# Designing a nanobody against a CdiI immunity protein

The target is a CdiI immunity protein domain-containing protein from Paraburkholderia, possibly a single domain of it.

Target sequence: MKNQSTYPELGHFFRAYLNQDYDLSGDTLAEVVECYKQGTPVDAHERVLSEIERFKGEHPDLDKAFDEAYGQDCSPDLWGHTTASLLMELKQILSE

Starting nanobody, numbered sequentially rather than by an antibody scheme: EVQLLESGGGLVQPGGSLRLSCAASGRTESIYIMAWFRQAPGKERELVSEIRRRGNIFYADSVKGRFTISRDNSKNTLYLQMNSLKPEDTAVYYCNAVAKERGKLEPYWGQGTLVTVSS

Here is the predicted structure of the unmutated complex.
């Protein structure tokens, strides 16, 4: 499916790191985000953080927007999260 | 471990073409995705294109219709065909892969190949 050009770094994160087509059974969300952080410069981390906030602020129906944009790549319930709690957890880990 | 080596960069005139190669070696069977990034002087590194193991492809808007990513699995080599090149395509192009080795998800980067588009 086509990704979102409006959120290019967030799209890359879900396609390349937190992707449900990967074998992540035994990885924590923190371990996946740490892989992203080790493989990308700090300014990319800042862009993902900014894009998460923009995504949350620009979409009143967060679950629907997330599913349309990233549902092929990531299902928050597989991580024990709602869409909102997943995005908040990602922000928290990325900000360390 | 995975090793990535880019080649094919060089000097080309606007409107010209180049093909970049990225040879992957090591434990390549564990690679989930390969990608091209680029970084122009004084700018942030940006994603150009990616191809997942299952064949899904993404292009940045700035290169759609001009660049084509492909992969030769028998040679473990990623390609980027760049047509209709413009001065703004001038950058160091980096090959990237994400793989899972020995139960650990790891990113890998090549050292880059310089593409210069100038008249």
């Amino acid at each position: 499916m086509k990704n979102q050009s409006t959120y290019p770094e967030l799209g890359h994160f879900f396609r390349a790191y937190l992707n449900q087509d990967y074998d992540l059974s035994g990885d924590t969300l923190a371990e996946v985000v740490e892989c992203y952080k080790q493989g990308t410069p700090v300014d990319a981390h800042e862009r993902v953080l900014s894009e998460i906030e923009r995504f949350k602020g620009e979409h009143p129906d967060l679950d629907k927007a997330f599913d349309e944009a990233y549902g092929q790549d990531c299902s928050p319930d597989l991580w024990g999260h709602t869409t909102a709690s997943l995005l908040m957890e990602l922000k928290q880990i990325l900000s360390e | 471990e995975v090793q990535l080596l880019e080649s094919g960069g060089g000097l080309v005139q606007p409107g010209g073409s180049l093909r970049l190669s990225c040879a992957a070696s090591g434990r390549t069977e564990s690679i989930y995705i390969m990608a091209w990034f680029r970084q122009a002087p004084g700018k942030e590194r940006e994603l150009v294109s990616e191809i997942r193991r299952r064949g899904n492809i993404f292009y940045a808007d700035s290169v759609k219709g001009r660049f084509t990513i492909s992969r030769d699995n028998s040679k473990n080599t990623l390609y980027l065909q760049m047509n209709s090149l413009k001065p703004e395509d001038t950058a160091v192009y980096y090959c990237n892969a994400v793989a899972k080795e020995r139960g650990k998800l790891e990113p890998y980067w090549g050292q880059g190949t310089l593409v210069t588009v100038s008249s």

All structures and binding effects described here are computational predictions, not measurements.

## Round 1. What does P107R do in CDR3?

Prediction: The swap is harmful. The binder's Pro107 rests against the target's Cys35, Gln38 and Gly39, and with arginine there the complex cannot be modelled reliably. A long, charged side chain probably fits poorly where a compact ring lies close to a helix. The starting design stays.

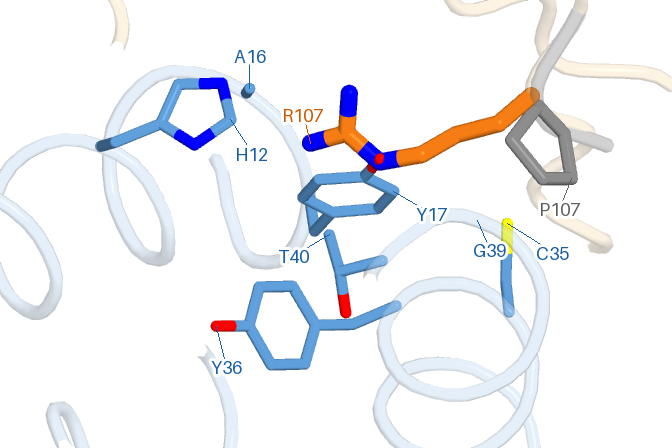
P107R laid onto the earlier pose near the target's Tyr17, Cys35 and Gly39, with the old side chain gray, the new one orange and target residues blue. Each close-up shows one of several predicted models, with close polar atoms joined by dashes; a bond that most other predictions lack is treated as absent in the text.

## Round 2. How does L105P fare in the same loop?

Prediction: Affinity is higher, making this the best design so far. Leu105 lay against the target's Leu24 and Cys35, whereas proline meets Tyr17 and Val32. Its ring may suit this hydrophobic patch while stiffening the loop.

The whole binder also shifts. Its framework residues Arg45 and Leu47 gain backbone hydrogen bonds to the target's Asp43 and Glu9, while its Lys100 loses a salt bridge to Asp27. The benefit may therefore extend beyond local packing.

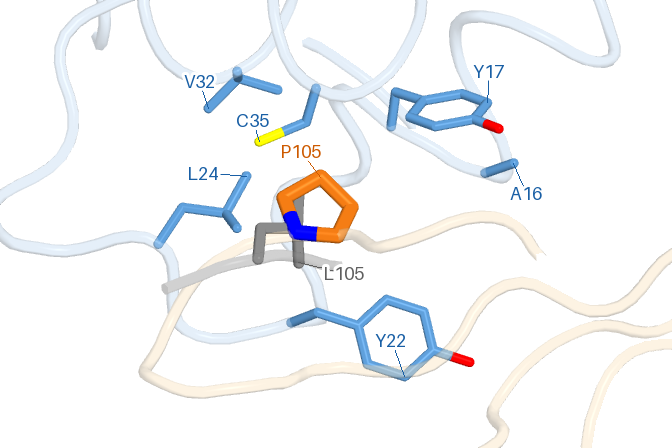
L105P among the target's Tyr17, Leu24, Val32 and Cys35.

## Round 3. What comes of A35Q/E50L/P107L, spanning all three CDRs?

Prediction: The variant ranks far lower, has no dependable pose and is dropped. The binder's Ala35 only grazed the target's His12, its Glu50 hydrogen-bonded to His12 and formed a salt bridge with Arg15, and its Pro107 sat against Tyr17 and Gly39. Leucine cannot replace the polar bonds of Glu50, and the other swaps add bulk, but this round cannot apportion the blame.

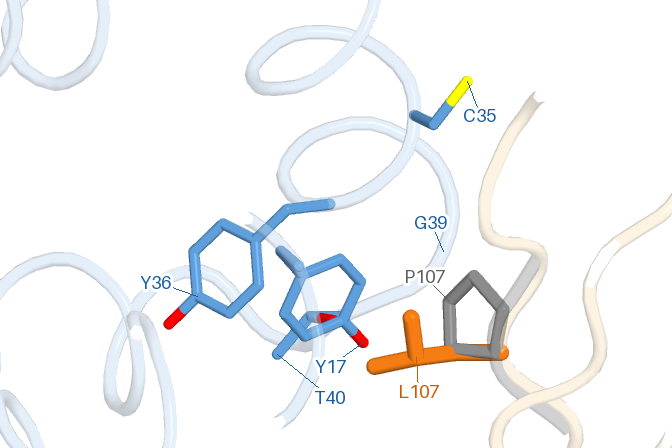
P107L laid onto the earlier pose, near the target's Tyr17, Cys35 and Gly39.

## Round 4. What is the effect of Y32N/K100T/K104L?

Prediction: The effect is positive, and all three swaps carry forward. In CDR1, Asn32 keeps Tyr32's contact with the target's Tyr22 but gives up its packing and backbone hydrogen bond with Ala16. In CDR3, position 100 is barely involved as either lysine or threonine. Leu104 retains Lys104's contact with the target's Cys35 and lies against Asp27 and Glu31, where lysine made salt bridges.

These contacts offer no clear reason for the gain, and no single swap can be credited.

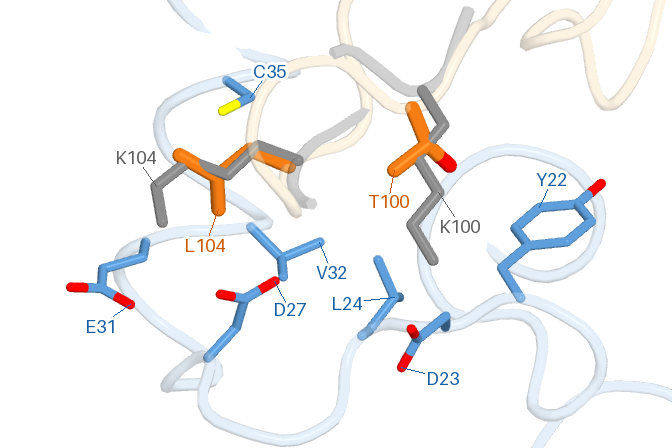
K104L and K100T, with the target's Asp23, Asp27, Glu31 and Cys35.

## Round 5. What happens when L104K restores the lysine?

Prediction: The swap is harmless but no help, so Leu104 stays. Lysine regains a salt bridge to the target's Asp27 and still touches Cys35, though it loses leucine's contact with Glu31. Since this reversal changes so little, the gain in round 4 probably came from Y32N, K100T or both.

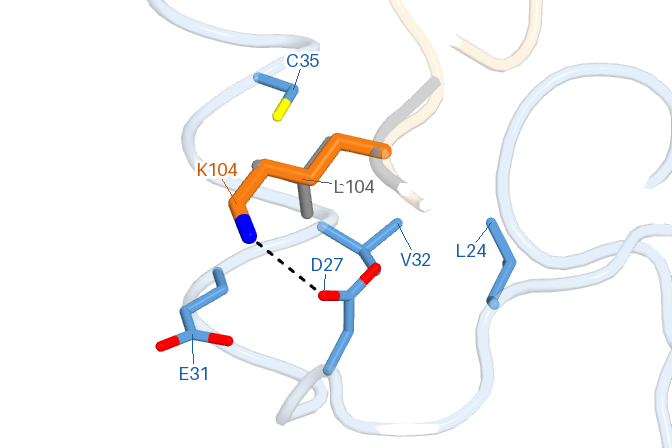
L104K beside the target's Asp27, Glu31 and Cys35.

## Round 6. How does L104R compare?

Prediction: It ranks level with the best design so far and is not adopted. Arginine matches leucine's packing against the target's Asp27, Glu31 and Cys35 and adds salt bridges to both acids. The cost of stripping water from these charges may cancel what their pairing earns.

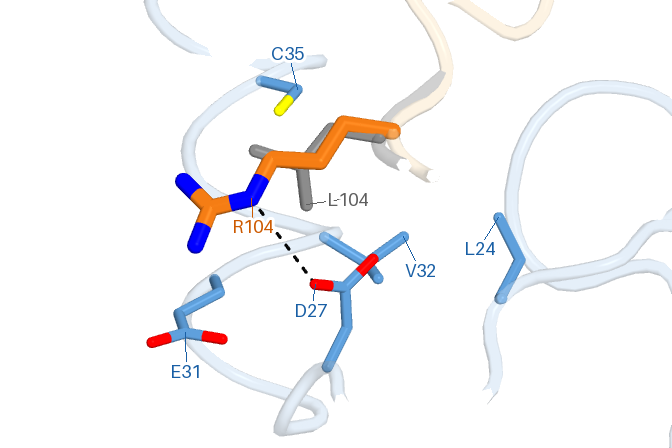
L104R beside the target's Asp27, Glu31 and Cys35.

## Round 7. What does R52K/F58W/V98R do across CDR2 and CDR3?

Prediction: Affinity is much lower, no trustworthy pose emerges, and the swaps are discarded. The binder's Arg52 formed salt bridges with the target's Asp21 and Asp73. Its Phe58 lay across Gln4, Ser5, Pro8 and Arg15, and its Val98 against Ala16 and Tyr17.

Lysine may not span both acids, tryptophan may be too large, and arginine may push a charge into a nonpolar contact. Any of these could be responsible.

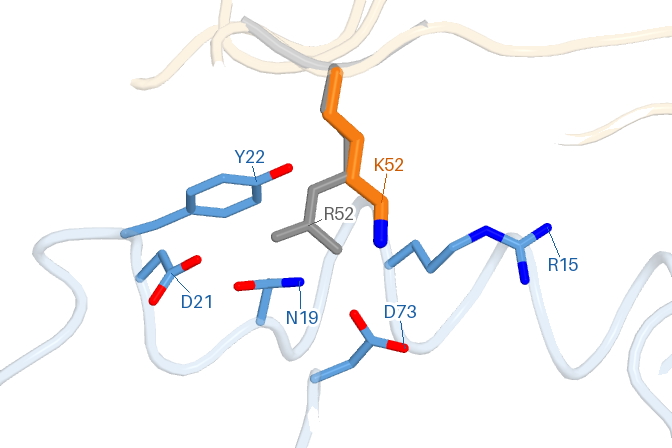
R52K laid onto the earlier pose, near the target's Asn19, Asp21 and Asp73.

## Round 8. Where does P105V rank?

Prediction: It ranks below the best design so far, so proline remains. Valine touches the same target residues as proline, Tyr17, Leu24 and Val32, but the neighbouring binder residue Leu104 loses contact with Asp27 and Glu31. With both leucine and valine trailing proline, hydrophobicity alone seems insufficient, and the ring may be holding CDR3 in a useful shape.

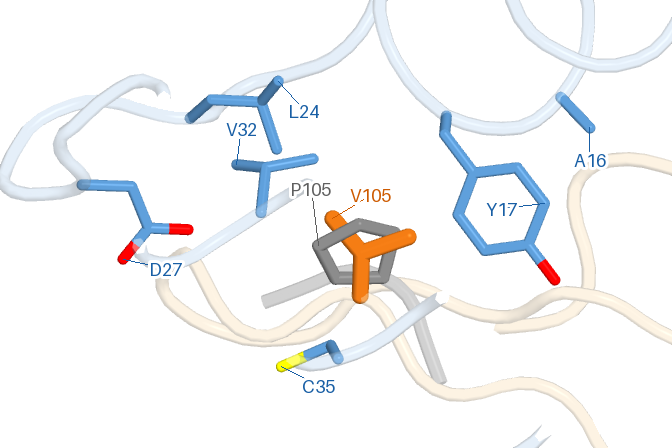
P105V among the target's Tyr17, Leu24 and Val32.

## Round 9. What does F58Y change in CDR2?

Prediction: Affinity is about the same, and Phe58 is kept. Tyrosine preserves the packing against the target's Arg15 but loses phenylalanine's contacts with Gln4, Ser5 and Pro8. This suggests that an aromatic ring against Arg15 matters more than those other contacts.

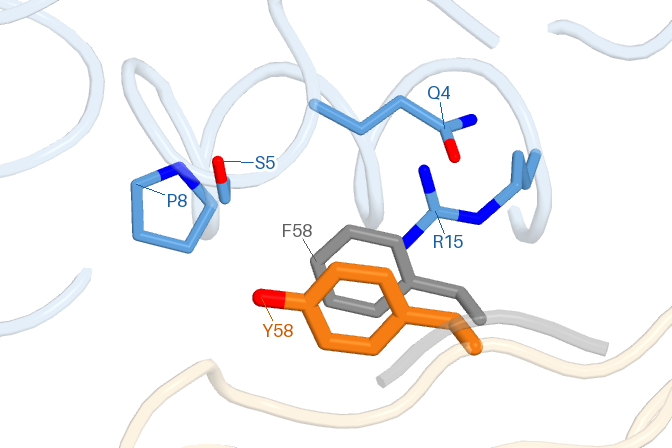
F58Y with the target's Gln4, Ser5, Pro8 and Arg15.

## Round 10. How does G103V fare in CDR3?

Prediction: The effect is neutral, so glycine stays. The binder's Gly103 only skims the target's Asp23, Leu24 and Asp27, and valine only skims Leu24. A short nonpolar side chain apparently fits here but finds little to engage on this acidic loop.

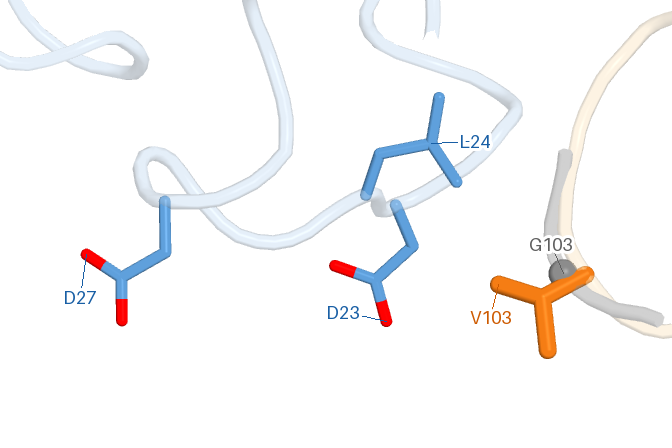
G103V near the target's Asp23, Leu24 and Asp27.

## Round 11. What follows from E106I in CDR3?

Prediction: The swap is helpful and joins the best design so far. The binder's Glu106 scarcely reached the target's Cys35, whereas isoleucine packs against it. A nonpolar side chain plausibly suits cysteine better, and shedding a negative charge may also help near an acidic surface. The gain comes even though the binder's Asp61 loses its hydrogen bond to the target's Ser5.

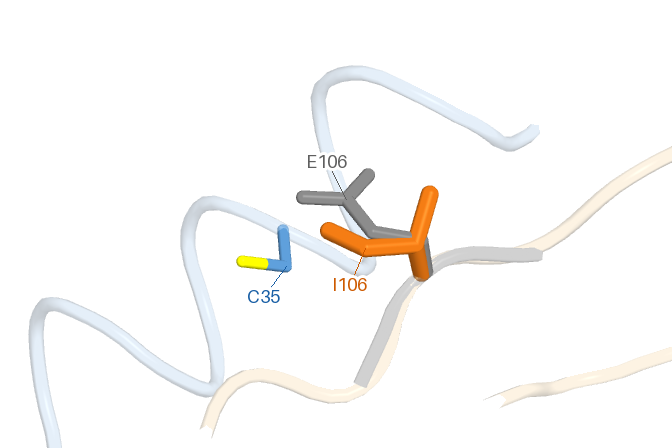
E106I next to the target's Cys35.

## Round 12. What does L104R do with Ile106 in place?

Prediction: The variant scores on a par with the best design so far, and leucine is retained. Arginine again keeps the packing against the target's Asp27, Glu31 and Cys35 and adds salt bridges to both acids. In two backgrounds, then, these charge pairs bring no net predicted benefit.

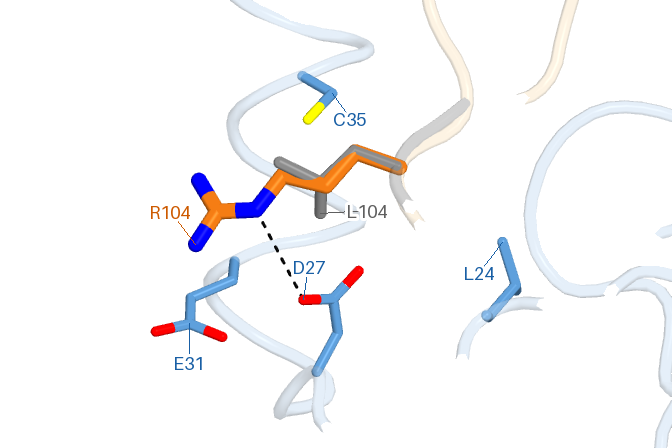
L104R in the Ile106 design, with the target's Asp27, Glu31 and Cys35.

## Round 13. What does P107L do on its own?

Prediction: The effect is strongly negative, and Pro107 stays. Leucine still touches the target's Tyr17 and Gly39, as proline did, but other contacts give way. The binder's Ile106 leaves Cys35, Val98 leaves Ala16, and Arg45 leaves Pro41. A few contacts form elsewhere without compensating.

Extra bulk or a looser backbone probably disturbs how the loop sits. This swap alone might also account for the drop in round 3, though that does not clear the other two.

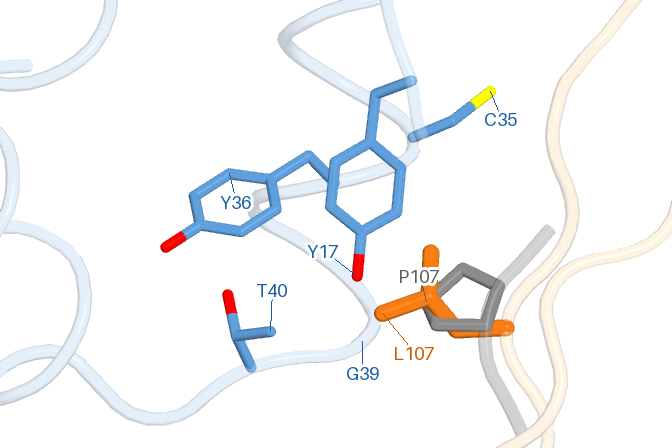
P107L against the target's Tyr17 and Gly39.

## Round 14. How does P107F fare?

Prediction: It scores far below the best design so far and is set aside. Proline's fit against the target's Tyr17 and Gly39 gives way to a complex that cannot be placed with confidence. Charged, aliphatic and aromatic replacements have all ranked lower, which points to a need for proline's small size, its rigidity or both.

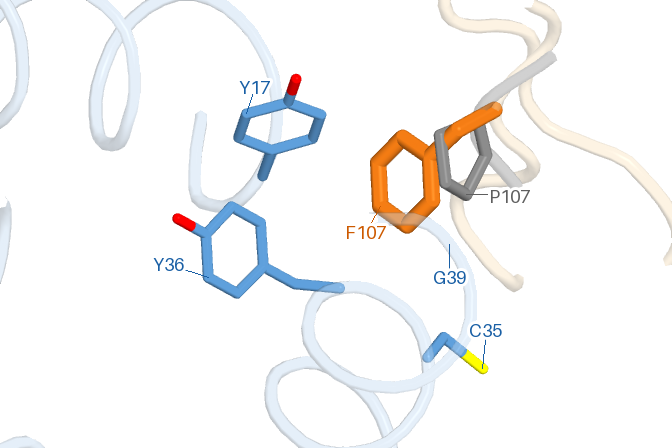
P107F laid beside the target's Tyr17, Cys35 and Gly39.

## Round 15. What is the effect of G103K?

Prediction: Affinity is higher, and Lys103 carries forward. Where glycine made only glancing contact, lysine lies against the target's Asp23 and hydrogen-bonds to Ser25. Elsewhere, the binder's Pro105 gains contact with Cys35, and its Asp61 regains the hydrogen bond to Ser5.

Lysine's reach and polar tip probably supply what valine lacked. Its charge may also suit this acidic loop, although no salt bridge is modelled.

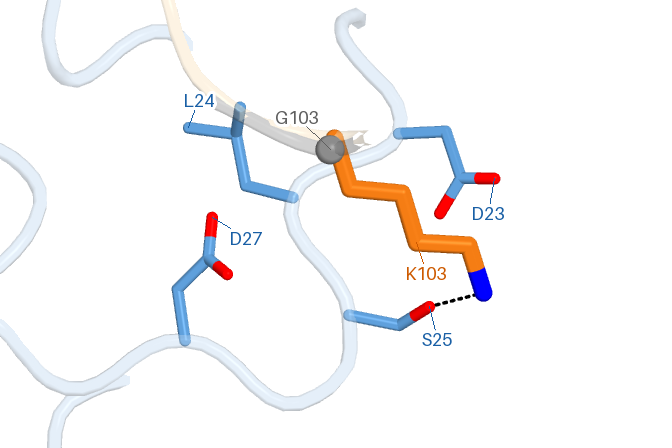
G103K with the target's Asp23, Ser25 and Asp27.

## Round 16. What comes of P105R?

Prediction: The swap is very harmful, so proline is kept. Pro105 nestled against the target's Tyr17, Val32 and Cys35. Arginine instead lies along Tyr17, Tyr22 and Leu24 and hydrogen-bonds to the backbone of Ala16, Tyr17 and Asn19.

Meanwhile the binder's Lys103 loses its bond to Ser25, and its Leu104 leaves Asp27. The new hydrogen bonds apparently cannot pay for burying a charge and unsettling the loop.

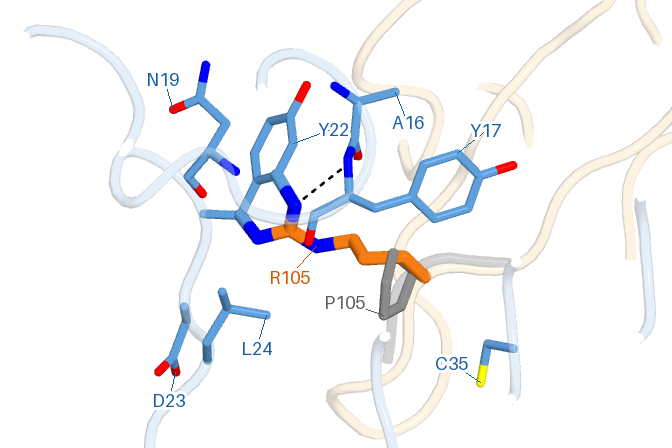
P105R among the target's Ala16, Tyr17, Asn19, Tyr22 and Leu24.

## Which design ranks highest?

The design from round 15, carrying Y32N/K100T/G103K/K104L/L105P/E106I, is the best overall. It ranks far above the starting nanobody, and its interface is predicted with confidence.

Final sequence: EVQLLESGGGLVQPGGSLRLSCAASGRTESINIMAWFRQAPGKERELVSEIRRRGNIFYADSVKGRFTISRDNSKNTLYLQMNSLKPEDTAVYYCNAVATERKLPIPYWGQGTLVTVSS

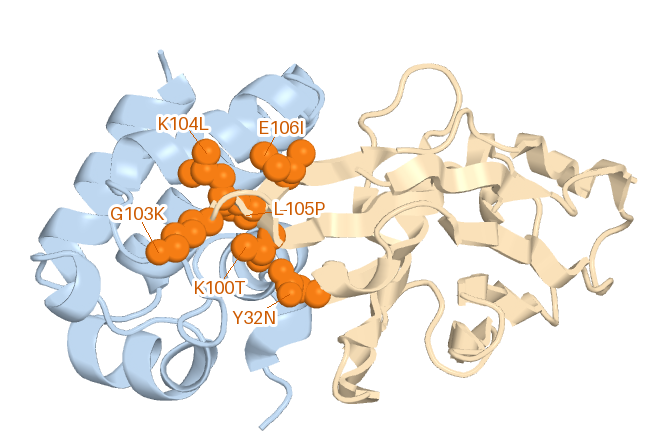
The whole final complex, with the target pale blue, the binder pale orange and side chains that differ from the start as orange spheres.

## What does this target want from a binder?

The predictions favor compact, rigid CDR3 residues against the target's Tyr17, Val32, Cys35 and Gly39. Proline outranks every alternative tried at binder positions 105 and 107. Between them, isoleucine is preferred to glutamate, although its contact with Cys35 is not evident in the final model.

Beside the target's acidic loop, the predictions favor a long, polar side chain at binder position 103, where lysine reaches Asp23 and Ser25. Position 104 accepts leucine, lysine or arginine about equally. Asn32 and Thr100 are worth keeping together, since their effects were never separated.

The rest of the modelled interface pairs the binder's Glu50 with the target's His12 and Arg15, Arg52 with Asp73, and Arg54 with Asp21. The binder's Val98 covers Ala16 and Tyr17, and either phenylalanine or tyrosine at 58 covers Arg15. Framework residues also contribute, with Phe37 and Leu47 against the target's His12 and Glu44 paired with its Arg47. Glu50, Arg52 and Val98 were changed only in combinations that ranked far lower, so keeping them is prudent, though their individual worth is unknown.

Above all, the predictions argue against bulky or charged replacements for the two prolines, and against assuming that extra salt bridges or hydrogen bonds will make a better design.